The starting design was a 94-residue minibinder set against ribosomal RNA small subunit methyltransferase Nep1 from Saccharolobus solfataricus. No experiments stand behind the structures or binding outcomes described here; all are predictions.

Target sequence: MHLNIILLEASLELVPKEIVNHPAVIKNAKRRNKKPEDTLLDISLHYHAMKYLENSHKRGRPDILHQALLVILTDPVIKGDIFIHTIQSKIIKVNPNMRPPKNYLRFIGLMEQLLKYGKIPINGDETLMEVTNLTLDNIVNRYDLILLSEKGEKINPEEICKLDEKWLLGIGAFPHGDFSDKILNLAKKIYSISGFPLETQQVLCRIFSACNSILGWP

Starting binder sequence: GFKSKNALPAYYRKRLKQTLLEVLREIDPSLLPLVENIYIDEDDDKLWVVLKDGTIKIFNLGDGTEDNASFLSRIKSVIAAFDAEEPKWDREHQ

Predicted complex (target, then binder):
């Protein structure tokens, strides 16, 4: 069993230039002794700065990515390649051996390092996460993209577990809205595993539960 | 109504900035050509004027004076209009 995963349009970015001088941003950065531009955009801190930004409804929710990575990186299902495609179109490669912090504030600090320096750890021989120079077009040249969307054709989750190495399973990691048209146009297949809209971590849990069931675990 | 989810924030972003600049004109018009960005701190009712040289001038509109209370009322009216329209738009359009 070899499951390649990409988290798509993940709500992960440093505070954008348009709002670096907004009071909510400056005040929160001061409390952490960090430059505003080095802090992670988070709606729980930056709502008043964010409410007028373009696509604000999909931004400032790094907690969604955090929960998704905790599910992916701690489940015993064998992962192939793991990528994150951010809302700002960065492609991040994730080492399957990485264990993200369970504590959200520590996770935020780690992602700030990743986005500022391009990799974690900053020093050392084993890279756990790295911001690449890849684009989505590079990704779909290497893999055939399957997208999970409530609007997709129904599929049994166990069929996802049987995909071979050419397939990349795409799951949205944003709070609201739809995949961009670019994402929709790059997908070879679009499937649905539930009649209800599910949160990112719920989708992952259902997929991994099905995969573990195939392995014979009760 | 608005045609997309981004049209409403863009309209009110522009409307709010215009109102803040009008208030600044009444407080200290000599700063207007020097403004890079202007914001209201909704937590403490302070006007933040970010200048092109990177300095920040802060005016306390929440000090209880009649002029500042009038300025703040105008600003809060724009904010309240956006807050009222945002839930209505979501219900009517998607």
């Amino acid at each position: 069993m070899h499951l390649n995963i990409i988290l798509l349009e993940a709500s992960l970015e440093l505070v954008p230039k348009e709002i670096v001088n907004h009071p909510a941003v400056i005040k929160n950065a001061k409390r952490r002794n960090k430059k505003p531009e080095d802090t992670l955009l988070d709606i729980s801190l930056h709502y008043h700065a964010m409410k007028y930004l373009e696509n604000s409804h999909k931004r400032g929710r790094p907690d969604i990515l955090h929960q998704a990575l905790l599910v992916i990186l701690t489940d015993p299902v064998i992962k192939g390649d793991i990528f994150i495609h951010t809302i700002q179109s960065k492609i991040i490669k994730v080492n399957p051996n990485m264990r993200p912090p369970k504590n959200y504030l520590r996770f935020i600090g780690l992602m700030e390092q990743l986005l500022k320096y391009g990799k974690i750890p900053i020093n050392g021989d084993e890279t756990l996460m790295e911001v690449t120079n890849l684009t989505l077009d590079n990704i779909v040249n290497r893999y055939d993209l399957i997208l999970l969307s409530e609007k997709g054709e129904k599929i049994n989750p166990e069929e996802i577990c049987k995909l071979d190495e050419k397939w990349l399973l795409g799951i949205g990691a944003f709070p609201h809205g739809d995949f961009s048209d670019k994402i929709l146009n790059l997908a070879k297949k679009i499937y649905s595993i539930s009649g209800f809209p599910l949160e990112t971590q719920q989708v992952l849990c259902r997929i991994f539960s099905a995969c573990n069931s195939i392995l014979g675990w009760p | 109504g608005f045609k997309s989810k981004n049209a409403l924030p863009a309209y009110y972003r522009k409307r709010l900035k215009q109102t803040l600049l009008e208030v600044l004109r009444e407080i200290d018009p000599s700063l207007l050509p020097l403004v890079e960005n202007i914001y209201i701190d909704e937590d403490d009712d302070k006007l933040w004027v970010v200048l092109k040289d990177g300095t920040i001038k802060i005016f306390n509109l929440g000090d209880g004076t009649e002029d500042n209370a009038s300025f703040l009322s105008r600003i809060k009216s724009v904010i309240a209009a956006f807050d009222a329209e945002e839930p209505k738009w979501d219900r009517e359009h998607q």

The binder covered two neighboring patches. Its first helix lay along target residues Y52 to H57, gathering its own P9, Y12, R13 and L16 around Y52. Its strands placed Y39, W48 and V50 against the target stretch from E18 to I26. Acidic binder residues added salt bridges: D41 and D44 with target K27, and E42 and D83 with target K51.

Each step edited the baseline, meaning the best design so far, and was compared with it.

## Step 1: L16V

L16V versus the baseline gave the predicted binding advantage to the baseline. Valine still touched target Y52, but the pose shifted and binder P9 and Y12 lost that ring, while binder R13 moved its hydrogen bonding to the backbone of target K51 and L53. A shorter, beta-branched residue may have supported this helical face less well.

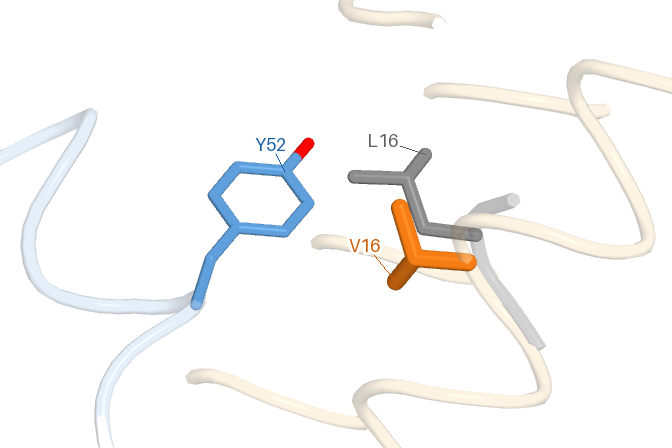
L16V beside target Y52, with the old side chain gray, the new one orange and the target blue. Each close-up shows one of several predicted models, with close polar atoms joined by dashes; the discussion ignores those that don't recur across predictions.

## Step 2: Y39Q and W48F

The variant with Y39Q and W48F showed a large loss in predicted affinity. Binder Y39 had rested on target N21, H22 and P23 and hydrogen-bonded to the E18 backbone, while binder W48 had covered target P23 and I26. The variant could not be placed reliably, so its contacts were unknown. Reduced aromatic surface was a plausible cause, though neither edit could be blamed alone.

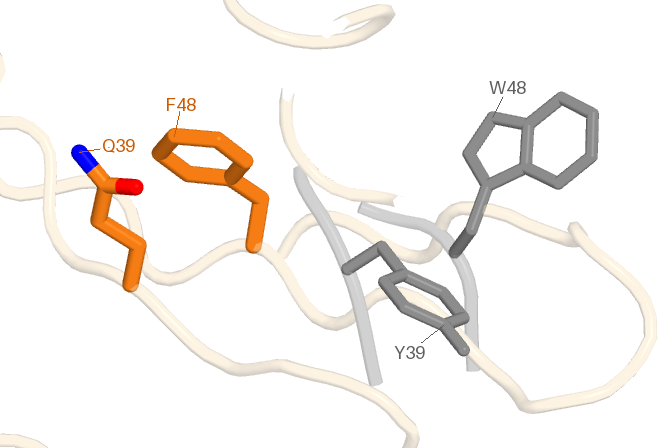
Y39Q and W48F, with the old binder laid onto the new pose and no target residue near enough to draw.

## Step 3: A84E

The binder with A84E was a stronger predicted hit and became the baseline. Neither alanine nor glutamate at this third-helix position kept in contact with the target. The pose shifted, bringing binder R13 onto target L53 and binder L20 onto target Y52, while binder P9 and Y12 left Y52. These contacts did not clearly explain the gain.

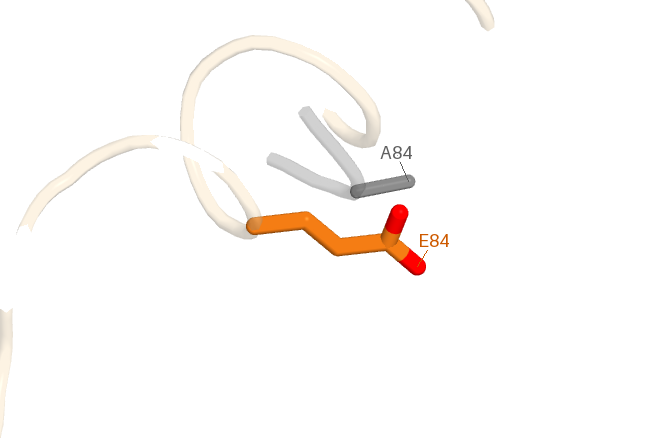
A84E, with no target residue close enough to show.

## Step 4: P9K

Once the binder acquired P9K, the modelled complex was far more stable, and the edit was kept. Proline had made no lasting contact in the baseline, whereas lysine lay against target Y52 and hydrogen-bonded to target S56. The pose moved again: binder N6 engaged target E54 and N55, and the contacts gained in step 3 disappeared. Lysine probably suited the site because its hydrocarbon stem can cover a ring while its amine reaches a polar partner. Removing proline may also have steadied the helix.

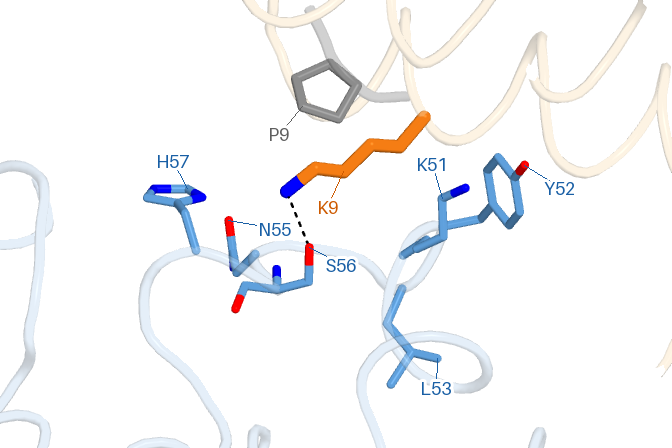
P9K among target residues including Y52, N55, S56 and H57.

## Step 5: I40N and D43Q

The complex bearing I40N and D43Q was predicted to be slightly looser than the baseline. Binder position 40 only grazed target H22 before and after, while Q43 settled against target H48, which aspartate had scarcely reached. The added contact did not explain the small loss, and the edits' effects could not be separated.

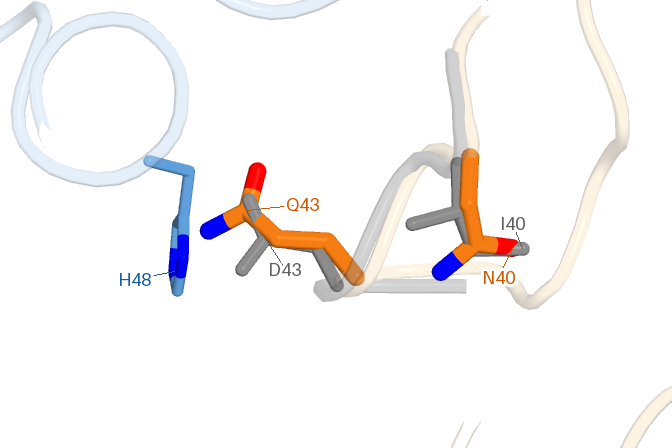
D43Q and I40N, shown with target H48.

## Step 6: H93N

H93N was flagged as possibly neutral for predicted affinity, and the baseline stood. Neither residue, near the binder's C terminus, held on to the target. Elsewhere, binder N6 gained packing against target N55 and binder K9 a hydrogen bond to target H57, without evident benefit.

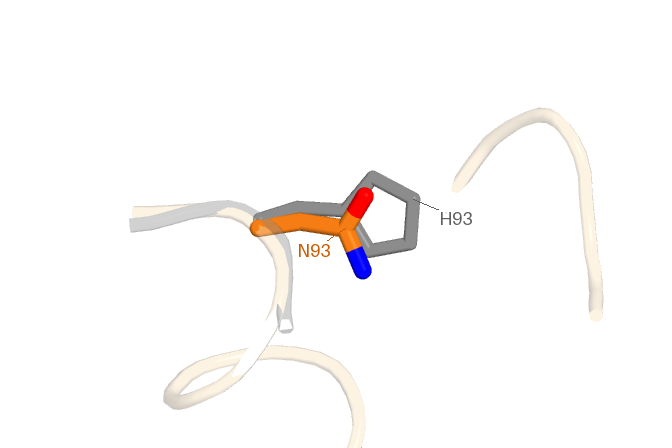
H93N, with no target residue within drawing distance.

## Step 7: Y12F

Y12F versus the baseline was a tie in predicted binding, so tyrosine stayed. Both rings leaned on target Y52, suggesting that the binder's hydroxyl added little. The extra contacts seen in step 6 appeared here too.

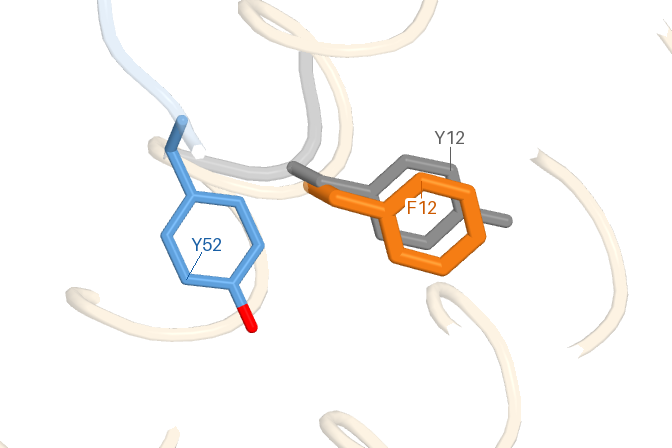
Y12F against target Y52.

## Step 8: Y39S

The Y39S variant gave a slight loss in predicted affinity. Serine still touched target P23 but gave up target N21, H22 and the hydrogen bond to the E18 backbone. New contacts elsewhere, including binder N37 against target N21, may have cushioned the removal of the ring.

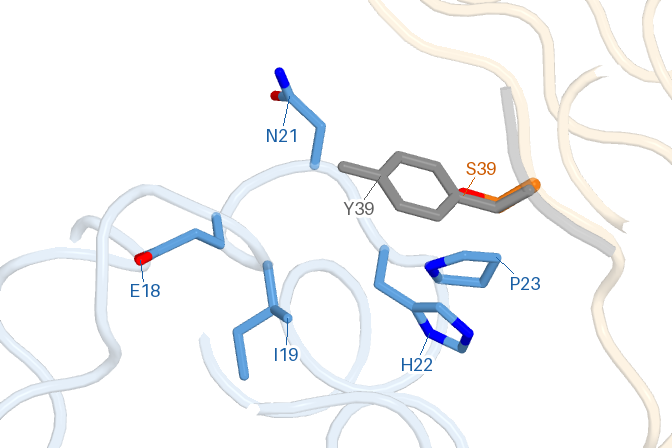
Y39S beside target E18, I19, N21, H22 and P23.

## Step 9: R13M

The binder with R13M was a slightly weaker predicted hit than the baseline. Methionine preserved the packing against target Y52, but its side chain could not donate arginine's hydrogen bond to that residue's backbone. The salt bridge from binder E42 to target K51 also went. Either loss might have contributed, though neither contact was necessarily essential.

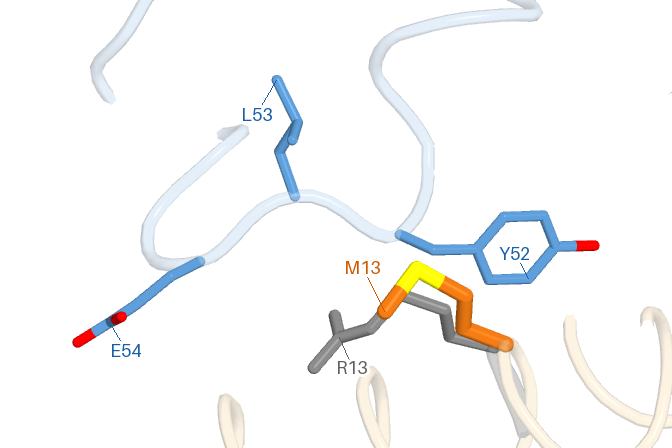
R13M near target Y52, L53 and E54.

## Step 10: R13W and V50Y

With R13W and V50Y, the modelled complex was about as stable as before, and neither edit was kept. W13 stayed against target Y52 without arginine's backbone hydrogen bond. Y50 retained valine's contact with target N21 and added a hydrogen bond to its backbone. Elsewhere, binder N6 and K9 gained hydrogen bonds, while binder Y39 lost its bond to target E18 and binder E42 its salt bridge. Gains and losses may have cancelled.

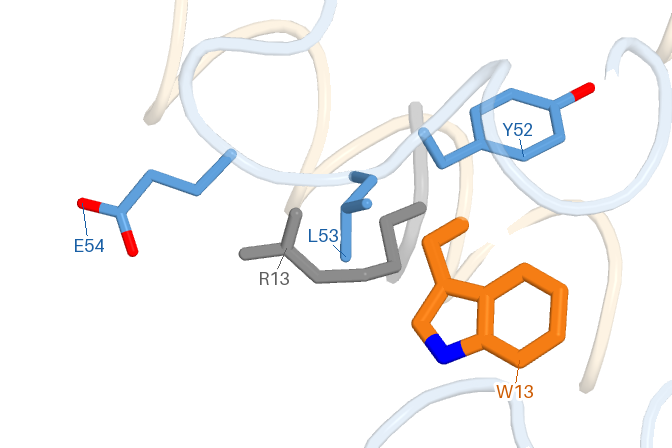
R13W near target Y52, L53 and E54.

## Step 11: K9I and W48V

The complex bearing K9I and W48V was predicted to be far looser than the baseline. I9 still met target Y52 but lacked a polar tip for target S56. V48 reached only target P23, where tryptophan had also spanned I26 and K27, and binder E42 again lost its salt bridge. Weakening both patches together probably accounted for the drop, with each edit's share unknown.

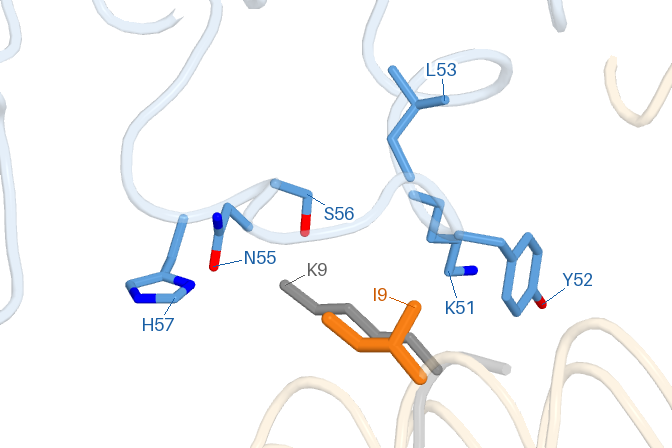
K9I among target residues including Y52, S56 and H57.

## Step 12: N6S

N6S was flagged for a loss of predicted affinity. Asparagine had rested on target E54 and hydrogen-bonded to both the backbone and side chain of target N55; serine bonded only to E54. Binder K9 also lost its packing on target Y52, and binder R13 its bond to that backbone. The longer amide may therefore have helped position the whole helix.

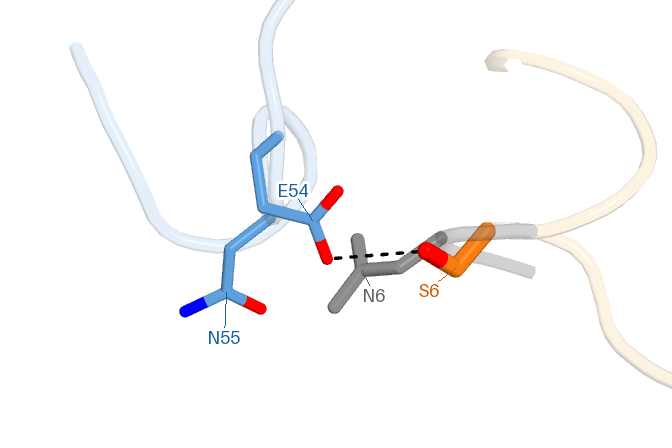
N6S beside target E54 and N55.

## Step 13: Y39W and A69S

Y39W with A69S versus the baseline gave the predicted advantage to the variant, and both edits were carried forward. W39 kept tyrosine's packing on target N21, H22 and P23, extended it to I19, and traded the E18 hydrogen bond for bonds to the backbone and side chain of N21. Binder N37 also bonded to N21. Binder position 69 had no persistent target contact either way, so the broader indole was the likelier source of the gain, although it was never tested alone.

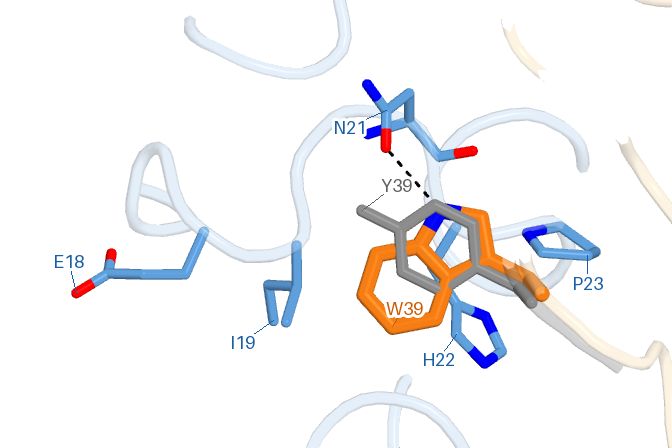
Y39W against target E18, I19, N21, H22 and P23.

## Step 14: W89F

The W89F variant came out near parity in predicted affinity and was not adopted. Neither ring on the binder's third helix engaged the target consistently. Binder E42 lost its salt bridge to target K51, suggesting that this pairing was dispensable.

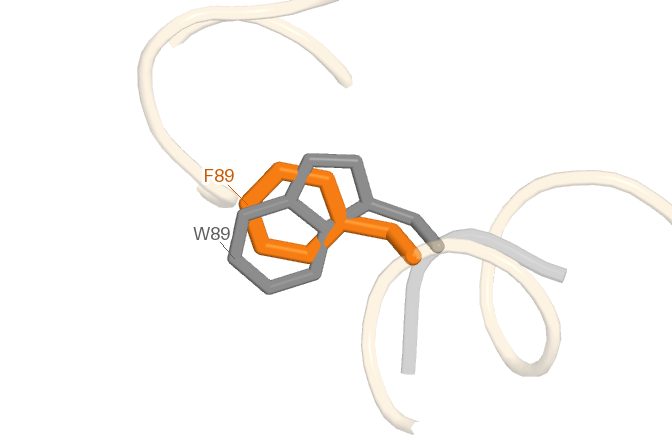
W89F, with no target residue near enough to appear.

## Step 15: K5T

The binder with K5T was a predicted hit comparable to the baseline, which stayed unchanged. Lysine and threonine each only brushed target H57, consistent with a tolerant position at the rim of the interface.

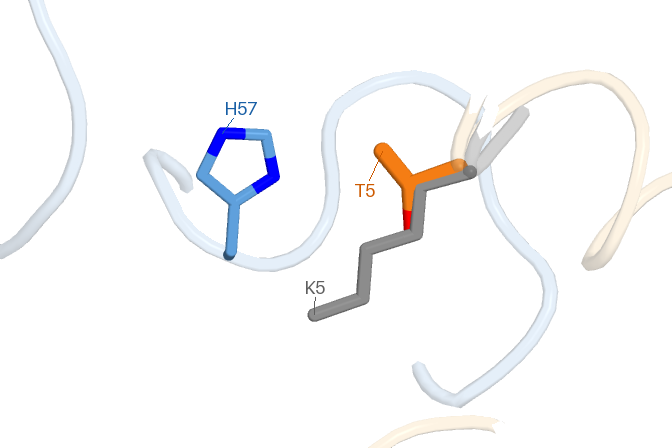
K5T near target H57.

## Step 16: K9M and I56E

Once the binder acquired K9M and I56E, the modelled complex was far less stable. Methionine held neither of lysine's partners, target Y52 and S56, and binder N6 let go of target E54 and N55. New contacts from binder R13 and W39 did not compensate. Binder position 56 only skimmed target I26 in either form, which pointed toward position 9, but glutamate could also have disturbed the binder's third strand.

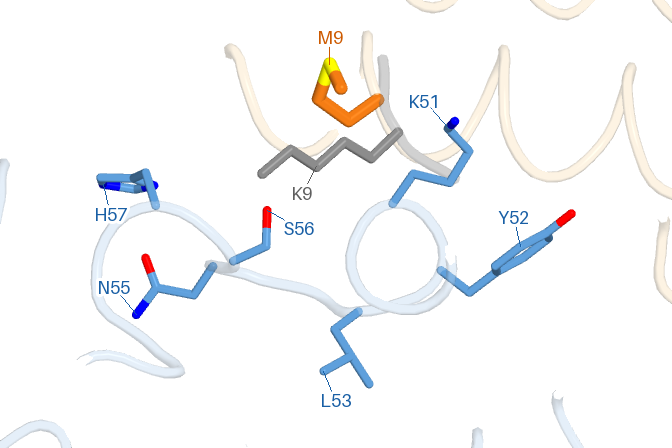
K9M among target residues including Y52, N55 and S56.

## Step 17: Y12F

The complex bearing Y12F, now tried on the newer baseline, was predicted to be about as tight as before. Either ring again lay against target Y52, and tyrosine was retained.

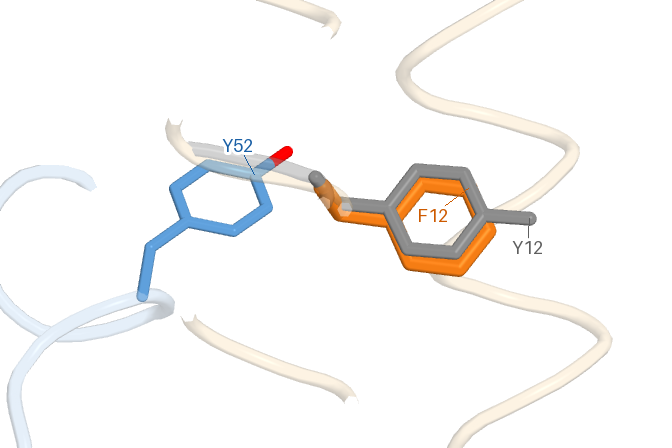
Y12F next to target Y52.

## What this target wants

The best design overall came from step 13 and carried P9K, Y39W, A69S and A84E. Its predicted binding was far better than the starting design's, with a confidently modelled interface.

Final binder sequence: GFKSKNALKAYYRKRLKQTLLEVLREIDPSLLPLVENIWIDEDDDKLWVVLKDGTIKIFNLGDGTEDNSSFLSRIKSVIAAFDEEEPKWDREHQ

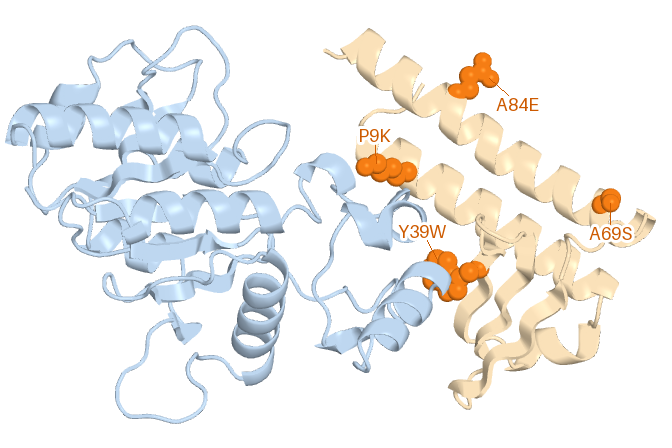
The whole final complex, with the target pale blue, the binder pale orange and side chains changed from the start as orange spheres.

On the binder's first helix, the predictions favored packing around target Y52 combined with hydrogen bonds to the surrounding segment. That meant asparagine at 6 for target N55, lysine at 9 for target Y52 and S56, either tyrosine or phenylalanine at 12, and leucine over valine at 16. Arginine at 13 had a slight edge over methionine.

On the strands, they favored large aromatics: tryptophan at 39 across target I19 and N21 to P23, and tryptophan at 48 across target P23, I26 and K27, although the evidence for both tryptophans came from paired edits. Binder F82 and the acidic D41, E42, D44 and D83 also met the target, chiefly at K27 and K51, but were never varied. Glutamate at binder position 84 was favored without a steady contact, while the edits at 5, 89 and 93 mattered little.

The predictions argued against proline at binder position 9, against shortening 6 or 16, and most strongly against combinations that shrank W48 or replaced K9 with a nonpolar side chain.